Prefoldin subunit 3 posed a problem of mixed chemistry. The site combined strands, whose backbone offered hydrogen bonds, with helices bearing both nonpolar and charged side chains. A 66-residue minibinder had to fit this surface without stranding polar groups away from water. Every structure and binding outcome described here was computed, not measured.

Target sequence: MTSSATASTAIESPDALARLNAAIMGERNPRGIPSAVFVDSVDSFMSTCGVKTIDPLVGALQQMYSKYKFMETSLQKSRETFNRKIPDTEKDLAIVRHVITKRDAGETLKTHFNMADNVYAKAEVDCSVGKVCIWLGAHVMVEYEYEEALKLLEKNVASATEKLVQIEEDLFFLRDSIITTEVNIARIFNYDVRRRRLEQDSKLVVGVDEEK

Starting binder sequence: DDDDDDDNWTIMVPVKIDGDDDDDGKAVFAALTLRDDGKFEYYIVEVEIDDDGRIHNIKILKRVSQ

Computed backbone of the complex, before any changes:
């Protein structure tokens, strides 16, 4: 009563493609990126996936390689962004701490400036007021108490640092998977070259034995 | 010449102006920066603020080193 269907060998069938894609993907890291599976034996791998030629396997691996490279490029851009953002935020933090130091020392900065021709005004930077404004971009500036500003900036540095650690982890993970995929593709092509050569040699059965 | 808004001043301290009456939608701040040599530098800037609290104009009135 068992259906005597041969193992699916249809390369373009949805089931065969699903098996192929699942077979080249390993365990996922905490952000959901699948690792690359090393193709130890090309013959065994093709048989398990139900494919008879290398073309669909190479195609799947090349698609996976492109996905890895896209993720790598995106993370590299994010790394650059956070590498700039952290020092800038640390400078802002240093500035707020400086202002607090002036408040605690009771220091006031006084200066003069021109409002109009021959009209001068005195400006007084009074750090005892306890408020600082932070430019948030997009024409928006928000007023904070000194302690609020410190907590905000400290939180932003910590958050950016944590994200940078995750980015570095994911880049190391991707590097290993990219190399594995490159190696897999090269091994499959080498396998195909060896297979074609063995096939060609077995067809050269006839030797003409001539005295010479 | 780089005109990226995010690169200039992030931290501003309100400034008291001696002899000034409240101007229409204008406020004066000290915009602080940290120089590469570790010294703090500030600019006295005038900022126009609309009814929604948005900033339209920033005019540098003076540069002051500390």
């Amino acid at each position: 009563m068992t259906s005597s269907a041969t193992a699916s060998t249809a390369i373009e069938s949805p089931d065969a493609l699903a098996r192929l894609n699942a077979a080249i993907m390993g365990e996922r890291n905490p952000r959901g990126i699948p690792s690359a599976v090393f193709v130890d034996s090309v013959d065994s791998f093709m048989s398990t996936c139900g494919v008879k030629t290398i073309d669909p396997l190479v195609g799947a691996l090349q698609q996976m390689y492109s996905k890895y490279k896209f993720m790598e490029t995106s993370l590299q851009k994010s790394r650059e962004t956070f590498n700039r953002k952290i020092p800038d935020t640390e400078k802002d933090l240093a500035i707020v701490r400086h202002v607090i130091t002036k408040r605690d020392a009771g220091e006031t900065l006084k200066t003069h400036f021109n409002m109009a021709d021959n009209v001068y005004a005195k400006a007084e930077v009074d750090c005892s007021v306890g408020k600082v404004c932070i430019w948030l971009g997009a024409h928006v500036m928000v007023e904070y108490e000194y302690e609020e500003a410190l907590k905000l900036l400290e939180k932003n540095v910590a958050s950016a640092t944590e994200k940078l650690v995750q980015i570095e982890e994911d880049l190391f993970f991707l590097r290993d998977s990219i190399i594995t995929t490159e190696v897999n593709i090269a091994r499959i092509f080498n396998y195909d070259v060896r297979r074609r050569r063995l096939e060609q040699d077995s067809k050269l059965v006839v030797g003409v034995d001539e005295e010479k | 010449d780089d005109d990226d808004d995010d690169d200039n001043w992030t931290i501003m301290v309100p400034v008291k102006i001696d002899g000034d009456d409240d101007d229409d939608g204008k406020a004066v701040f000290a915009a602080l920066t940290l120089r590469d040599d570790g010294k703090f530098e500030y600019y006295i800037v005038e900022v126009e603020i609309d009814d929604d609290g948005r900033i339209h104009n920033i005019k540098i009135l003076k540069r002051v080193s500390q």

Each trial was compared with the reference, the best design up to that point.

## Trial 1: Tyr42Leu

Tyr42Leu was predicted to be deleterious. On the binder's third strand, tyrosine had rested against target Leu109. The variant had no reliable pose, so its contacts were unknown, but leucine may have lacked the ring's reach and flat surface.

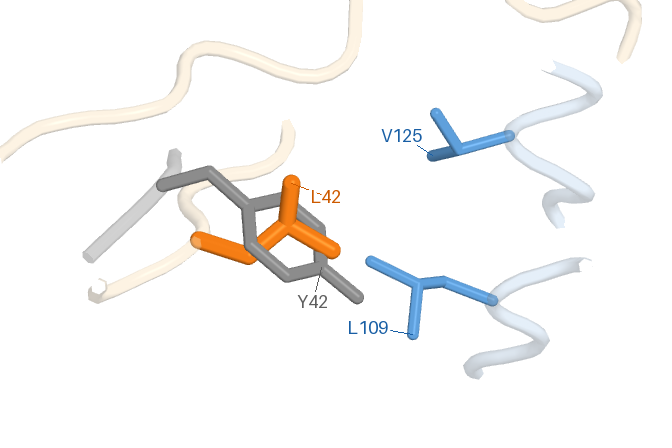
Tyr42Leu is overlaid on the reference pose, with the old side chain gray, the new one orange and target Leu109 and Val125 blue. Throughout, dashed lines are the polar contacts of just the one model drawn; the text counts only contacts that most of the models share.

## Trial 2: Val13Trp and Ile44Asn

Together, Val13Trp and Ile44Asn were predicted to diminish binding greatly. Val13, on the first strand, had contacted target Val99, and Ile44, on the third, target Thr111. No dependable complex emerged. Tryptophan could have crowded the interface, or asparagine could have been costly to bury.

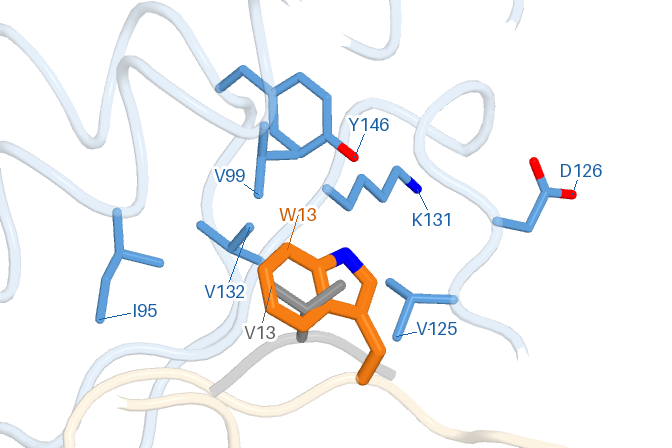
Val13Trp is shown among target residues including Ile95, Val99, Val125 and Val132.

## Trial 3: Ile44Tyr

With Ile44Tyr, the design was predicted to bind worse. Isoleucine had lain against target Thr111, while tyrosine's placement was uncertain. Both replacements at this position were consistent with a preference for a compact, nonpolar side chain.

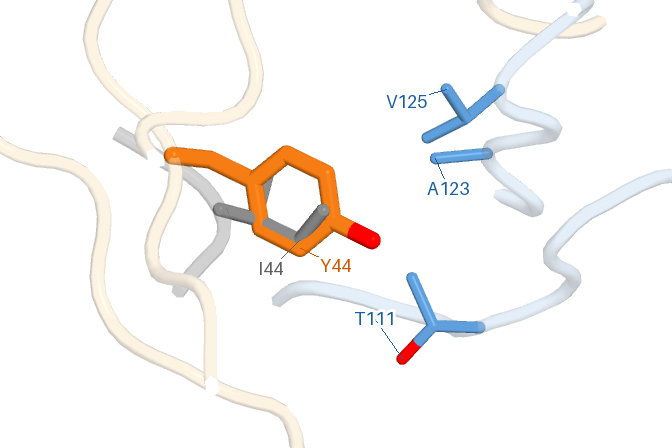
Ile44Tyr appears with target Thr111, Ala123 and Val125.

## Trial 4: Ala30Ser and Ile55Thr

The pair Ala30Ser and Ile55Thr was predicted to be deleterious. Ala30, on the second strand, had touched target Val125. Ile55, in a binder loop, had covered target Trp135 and Met141 while its backbone hydrogen-bonded to target His139. The new contacts were unresolved, but each change put a hydroxyl at a nonpolar contact, where shedding water may have gone uncompensated.

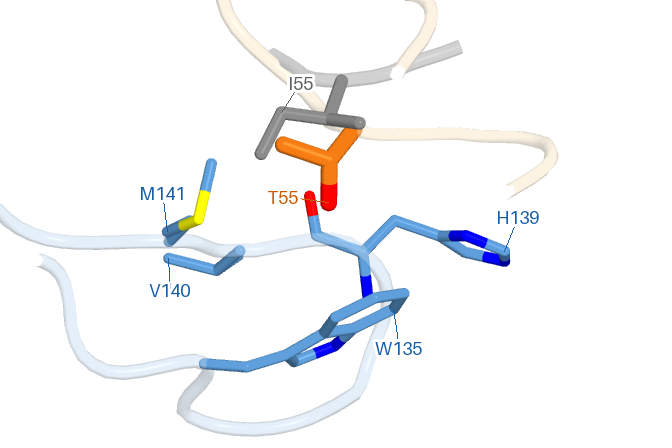
Ile55Thr is drawn with target Trp135, His139, Val140 and Met141.

## Trial 5: Ile11Leu and Met12Gln

Combining Ile11Leu and Met12Gln in the first strand was predicted to diminish binding. Ile11 had nestled among target Asp92, Ile95, Val96, Val132 and Ile134. Met12 had paired its backbone with target Cys133 and touched target Met141. The variant could not be placed reliably; either leucine's different branching or glutamine's polarity might have been responsible.

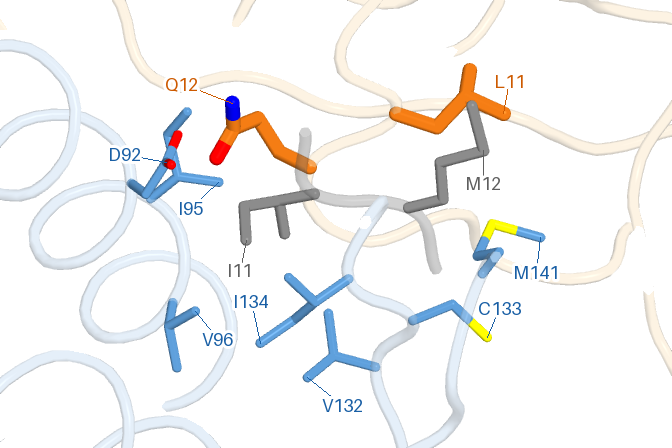
Ile11Leu and Met12Gln are overlaid on the reference pose near target Ile95, Val96, Cys133 and Met141.

## Trial 6: Met12Gly and Thr33Ile

Met12Gly with Thr33Ile was predicted to be neutral, and the reference stayed. Glycine kept the backbone bond to target Cys133 but lost target Met141. Position 33, on the second strand, only grazed target Ile95 before and after. Binder Val13 and Pro14 gained packing against target Val125 and Cys133, respectively, perhaps offsetting the losses, which included binder Thr10's contact with target Asp92 and binder Gln66's hydrogen bond to target His98.

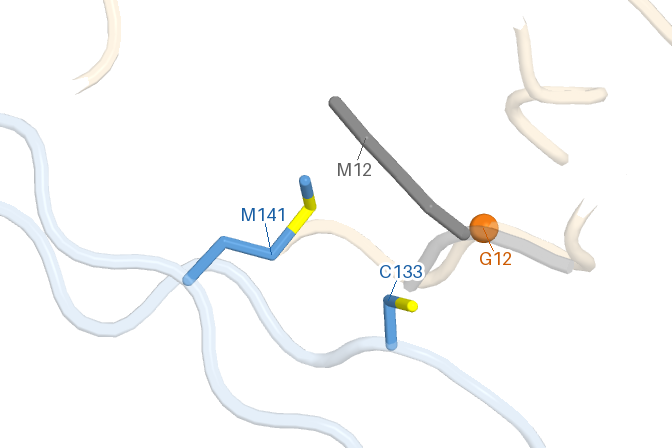
Met12Gly is shown beside target Cys133 and Met141.

## Trial 7: Ala30Ile

The Ala30Ile variant was predicted to bind worse. Alanine's methyl group had met target Val125, and no trustworthy pose showed where isoleucine went. Considered alongside the earlier serine, this suggested a position suited to something both small and nonpolar.

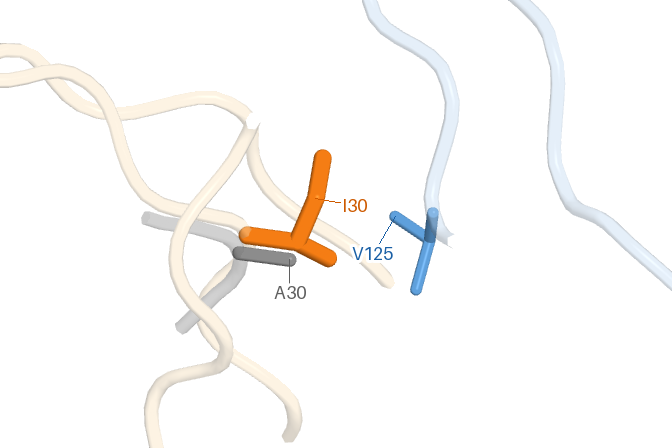
Ala30Ile appears with target Val125.

## Trial 8: Met12Val and Pro14Met

Met12Val and Pro14Met were jointly predicted to be strongly deleterious. Met12 had engaged target Cys133 and Met141, whereas Pro14 had only brushed target Lys131, Cys133 and Glu143. The new arrangement was uncertain. Branching close to the backbone at position 12, or losing proline's rigidity, may have disturbed the first strand's fit.

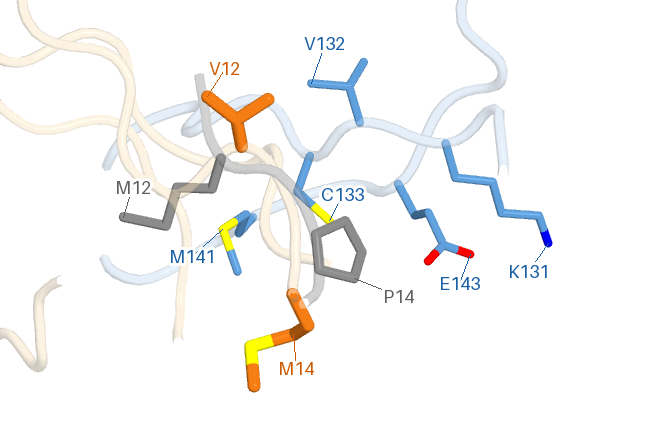
Met12Val and Pro14Met are overlaid on the reference pose near target Lys131, Cys133, Met141 and Glu143.

## Trial 9: Leu34Ala and Val64Ala

Introducing Leu34Ala and Val64Ala was predicted to diminish binding. Leu34, on the second strand, had leaned on target helix residues Lys91 and Ile95, while Val64, on the fourth, scarcely reached target Thr111. Shortening leucine seemed the likelier cost, although the changes were not separated and the variant's pose was unreliable.

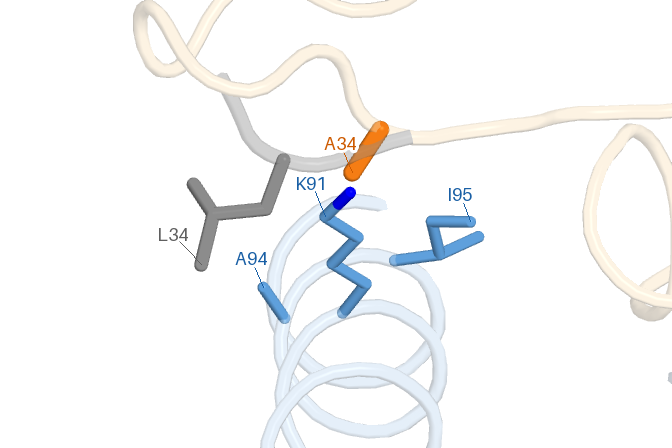
Leu34Ala is drawn with target Lys91, Ala94 and Ile95.

## Trial 10: Ile17Val

Ile17Val was predicted to be beneficial, and the variant became the reference. In this binder loop, isoleucine had contacted target Phe113 and Ala123; valine, one carbon smaller, only skimmed target Ala121 and Lys122. Binder Val15 also lost its contact with target Glu124, and binder Gln66 its hydrogen bond to target His98. These contacts did not explain the gain.

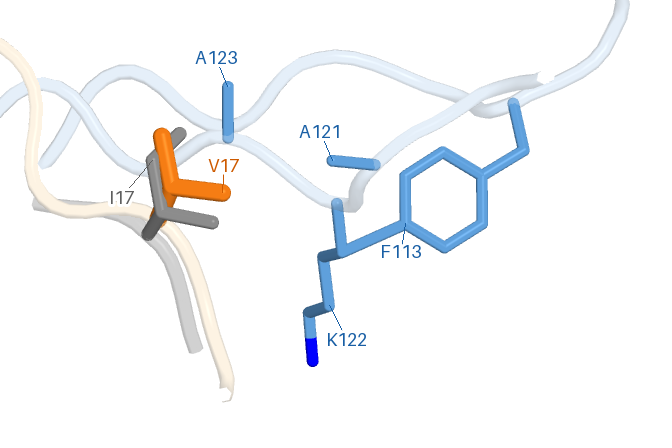
Ile17Val is shown with target Phe113, Ala121, Lys122 and Ala123.

## Trial 11: Met12Phe and Ile55Val

Met12Phe with Ile55Val was predicted to boost binding greatly, and both were carried forward. Phe12 retained the backbone bond to target Cys133 and the packing against target Met141. Val55 preserved isoleucine's contacts with target Trp135, His139 and Met141, and binder Val64 settled against target Thr111.

Both changed residues touched target Met141, so a rigid ring and a smaller aliphatic group may have fitted that nonpolar patch better together. Neither could be credited alone.

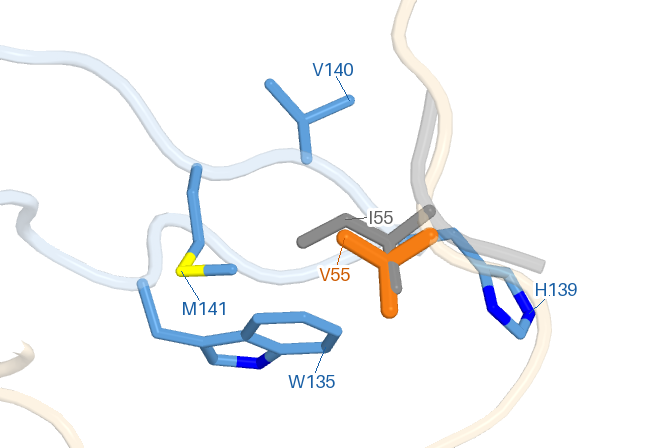
Ile55Val appears beside target Trp135, His139, Val140 and Met141.

## Trial 12: Asp18Glu and Phe40Tyr

With Asp18Glu and Phe40Tyr, the design was predicted to bind better and became the reference. Loop residue Glu18 kept aspartate's backbone bond and packing with target Lys122. On the third strand, Phe40 had lain against target Ala94, Ile95 and His98; tyrosine kept the latter two contacts and hydrogen-bonded to the backbone of Ala94.

That bond may have helped, although its effect was not isolated. The gain came despite lost packing at binder Ile11, Leu34 and Val64.

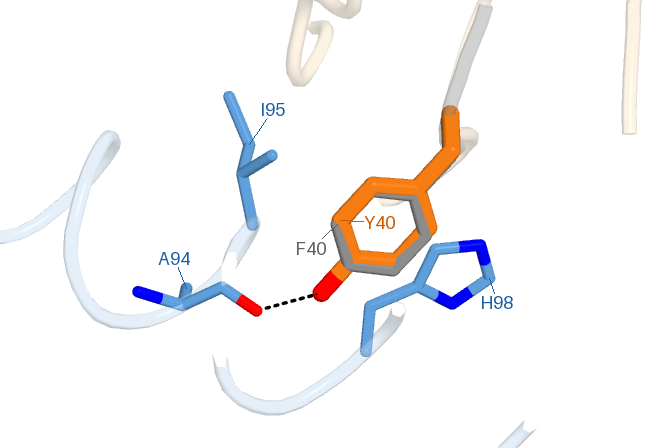
Phe40Tyr is drawn with target Ala94, Ile95 and His98.

## Trial 13: Phe12Asn and Glu18Asp

The combination of Phe12Asn and Glu18Asp was predicted to be strongly deleterious. In the reference, Phe12 now reached target Trp135 as well as Met141. Asparagine lost the tryptophan contact, though it added packing and a hydrogen bond with target Cys133. Asp18 kept its backbone bond to target Lys122 but lost the packing there. The extra polar bond apparently could not repay these losses.

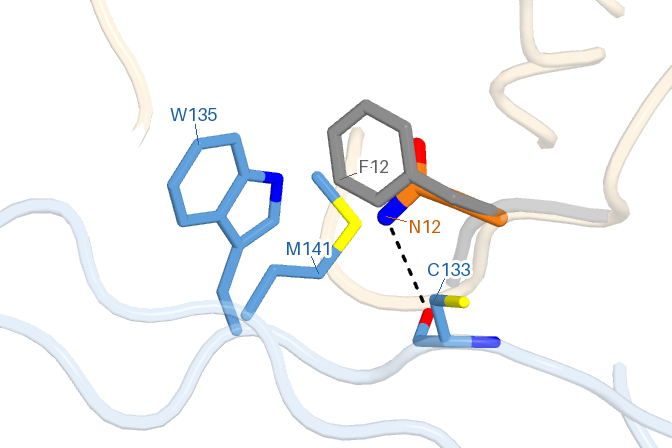
Phe12Asn is shown with target Cys133, Trp135 and Met141.

## Trial 14: Phe12Ile and Leu34Phe

A variant carrying Phe12Ile and Leu34Phe was predicted to bind far worse. Phe12 had covered target Trp135 and Met141, and Leu34 had met target Ile95. No credible pose resulted. Both replacements were hydrophobic, which pointed to shape: isoleucine branches near the backbone, like the valine tried at position 12, and phenylalanine might have crowded the target helix.

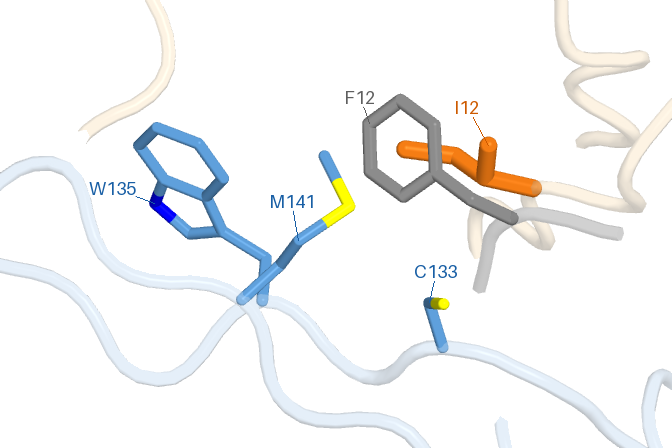
Phe12Ile is overlaid on the reference pose beside target Cys133, Trp135 and Met141.

## Trial 15: Lys16Phe

Lys16Phe was predicted to be neutral and was not adopted. Both residues bonded from the binder loop to target Glu124, backbone to backbone, which probably explained why such different side chains were interchangeable.

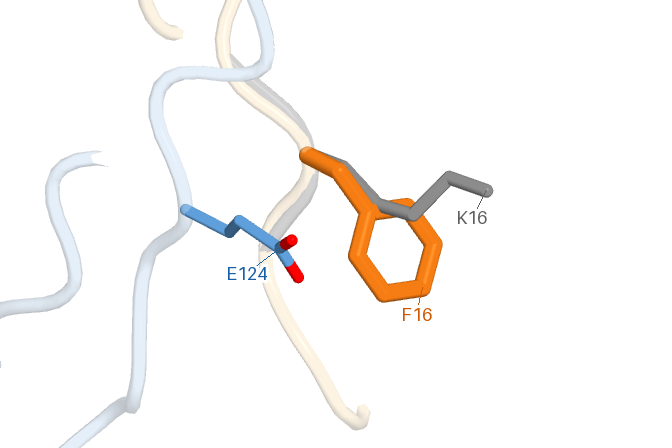
Lys16Phe appears with target Glu124.

## Trial 16: Pro14Phe and Tyr40Ser

Pro14Phe plus Tyr40Ser was predicted to diminish binding sharply. Pro14 had lightly touched target Lys131, Val132 and Glu143, and Tyr40 had engaged target Ala94, Ile95 and His98. The new contacts could not be established. Serine was probably too short to replace tyrosine, and removing proline may have contributed.

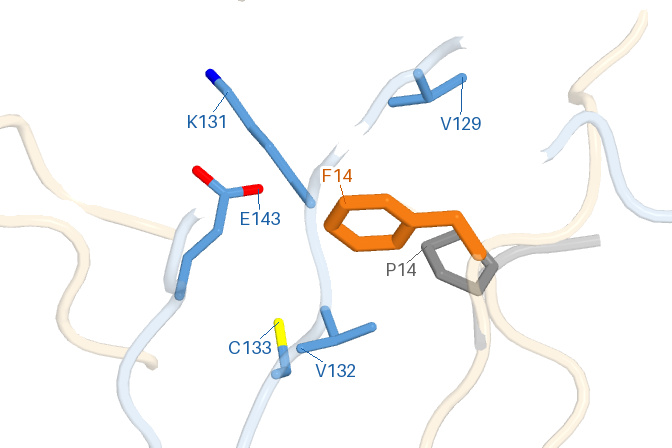
Pro14Phe is drawn with target Val129, Lys131, Val132, Cys133 and Glu143.

## The resulting design

The best design came from trial 12 and carried Met12Phe, Ile17Val, Asp18Glu, Phe40Tyr and Ile55Val. It had a confidently modelled interface and was predicted to bind far better than the start.

Final binder sequence: DDDDDDDNWTIFVPVKVEGDDDDDGKAVFAALTLRDDGKYEYYIVEVEIDDDGRVHNIKILKRVSQ

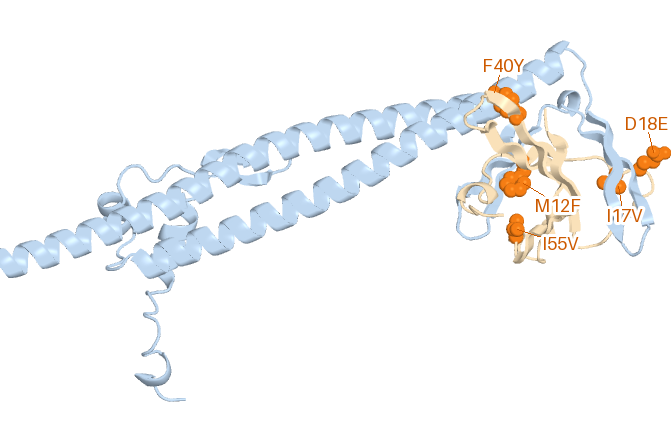
The final complex shows the target in pale blue and the binder in pale orange, with side chains that differ from the start as orange spheres.

The predictions favored backbone pairing surrounded by closely fitted nonpolar side chains. Binder positions 10, 12, 16, 18 and 55 hydrogen-bonded to the backbone of target Trp135, Cys133, Glu124, Lys122 and His139, respectively. Over target Trp135 and Met141, the preferred combination was aromatic Phe12 with compact Val55. Against the target helix, the favored design used aliphatic Ile11, Val13 and Leu34, plus Tyr40 for both packing and hydrogen bonding. It also kept small Ala30 against target Val125, Val17 and Ile44 against target Phe113, and Tyr42 against target Leu109 with a hydrogen bond to target His98.

The predictions disfavored extra bulk at binder positions 30 and 44, and leucine in place of the ring at 42. Less certainly, because the changes came in pairs, they argued against polar or beta-branched residues at 12, polar residues at 30, 44 and 55, tryptophan at 13, replacing Pro14, resizing Leu34 and shortening Tyr40.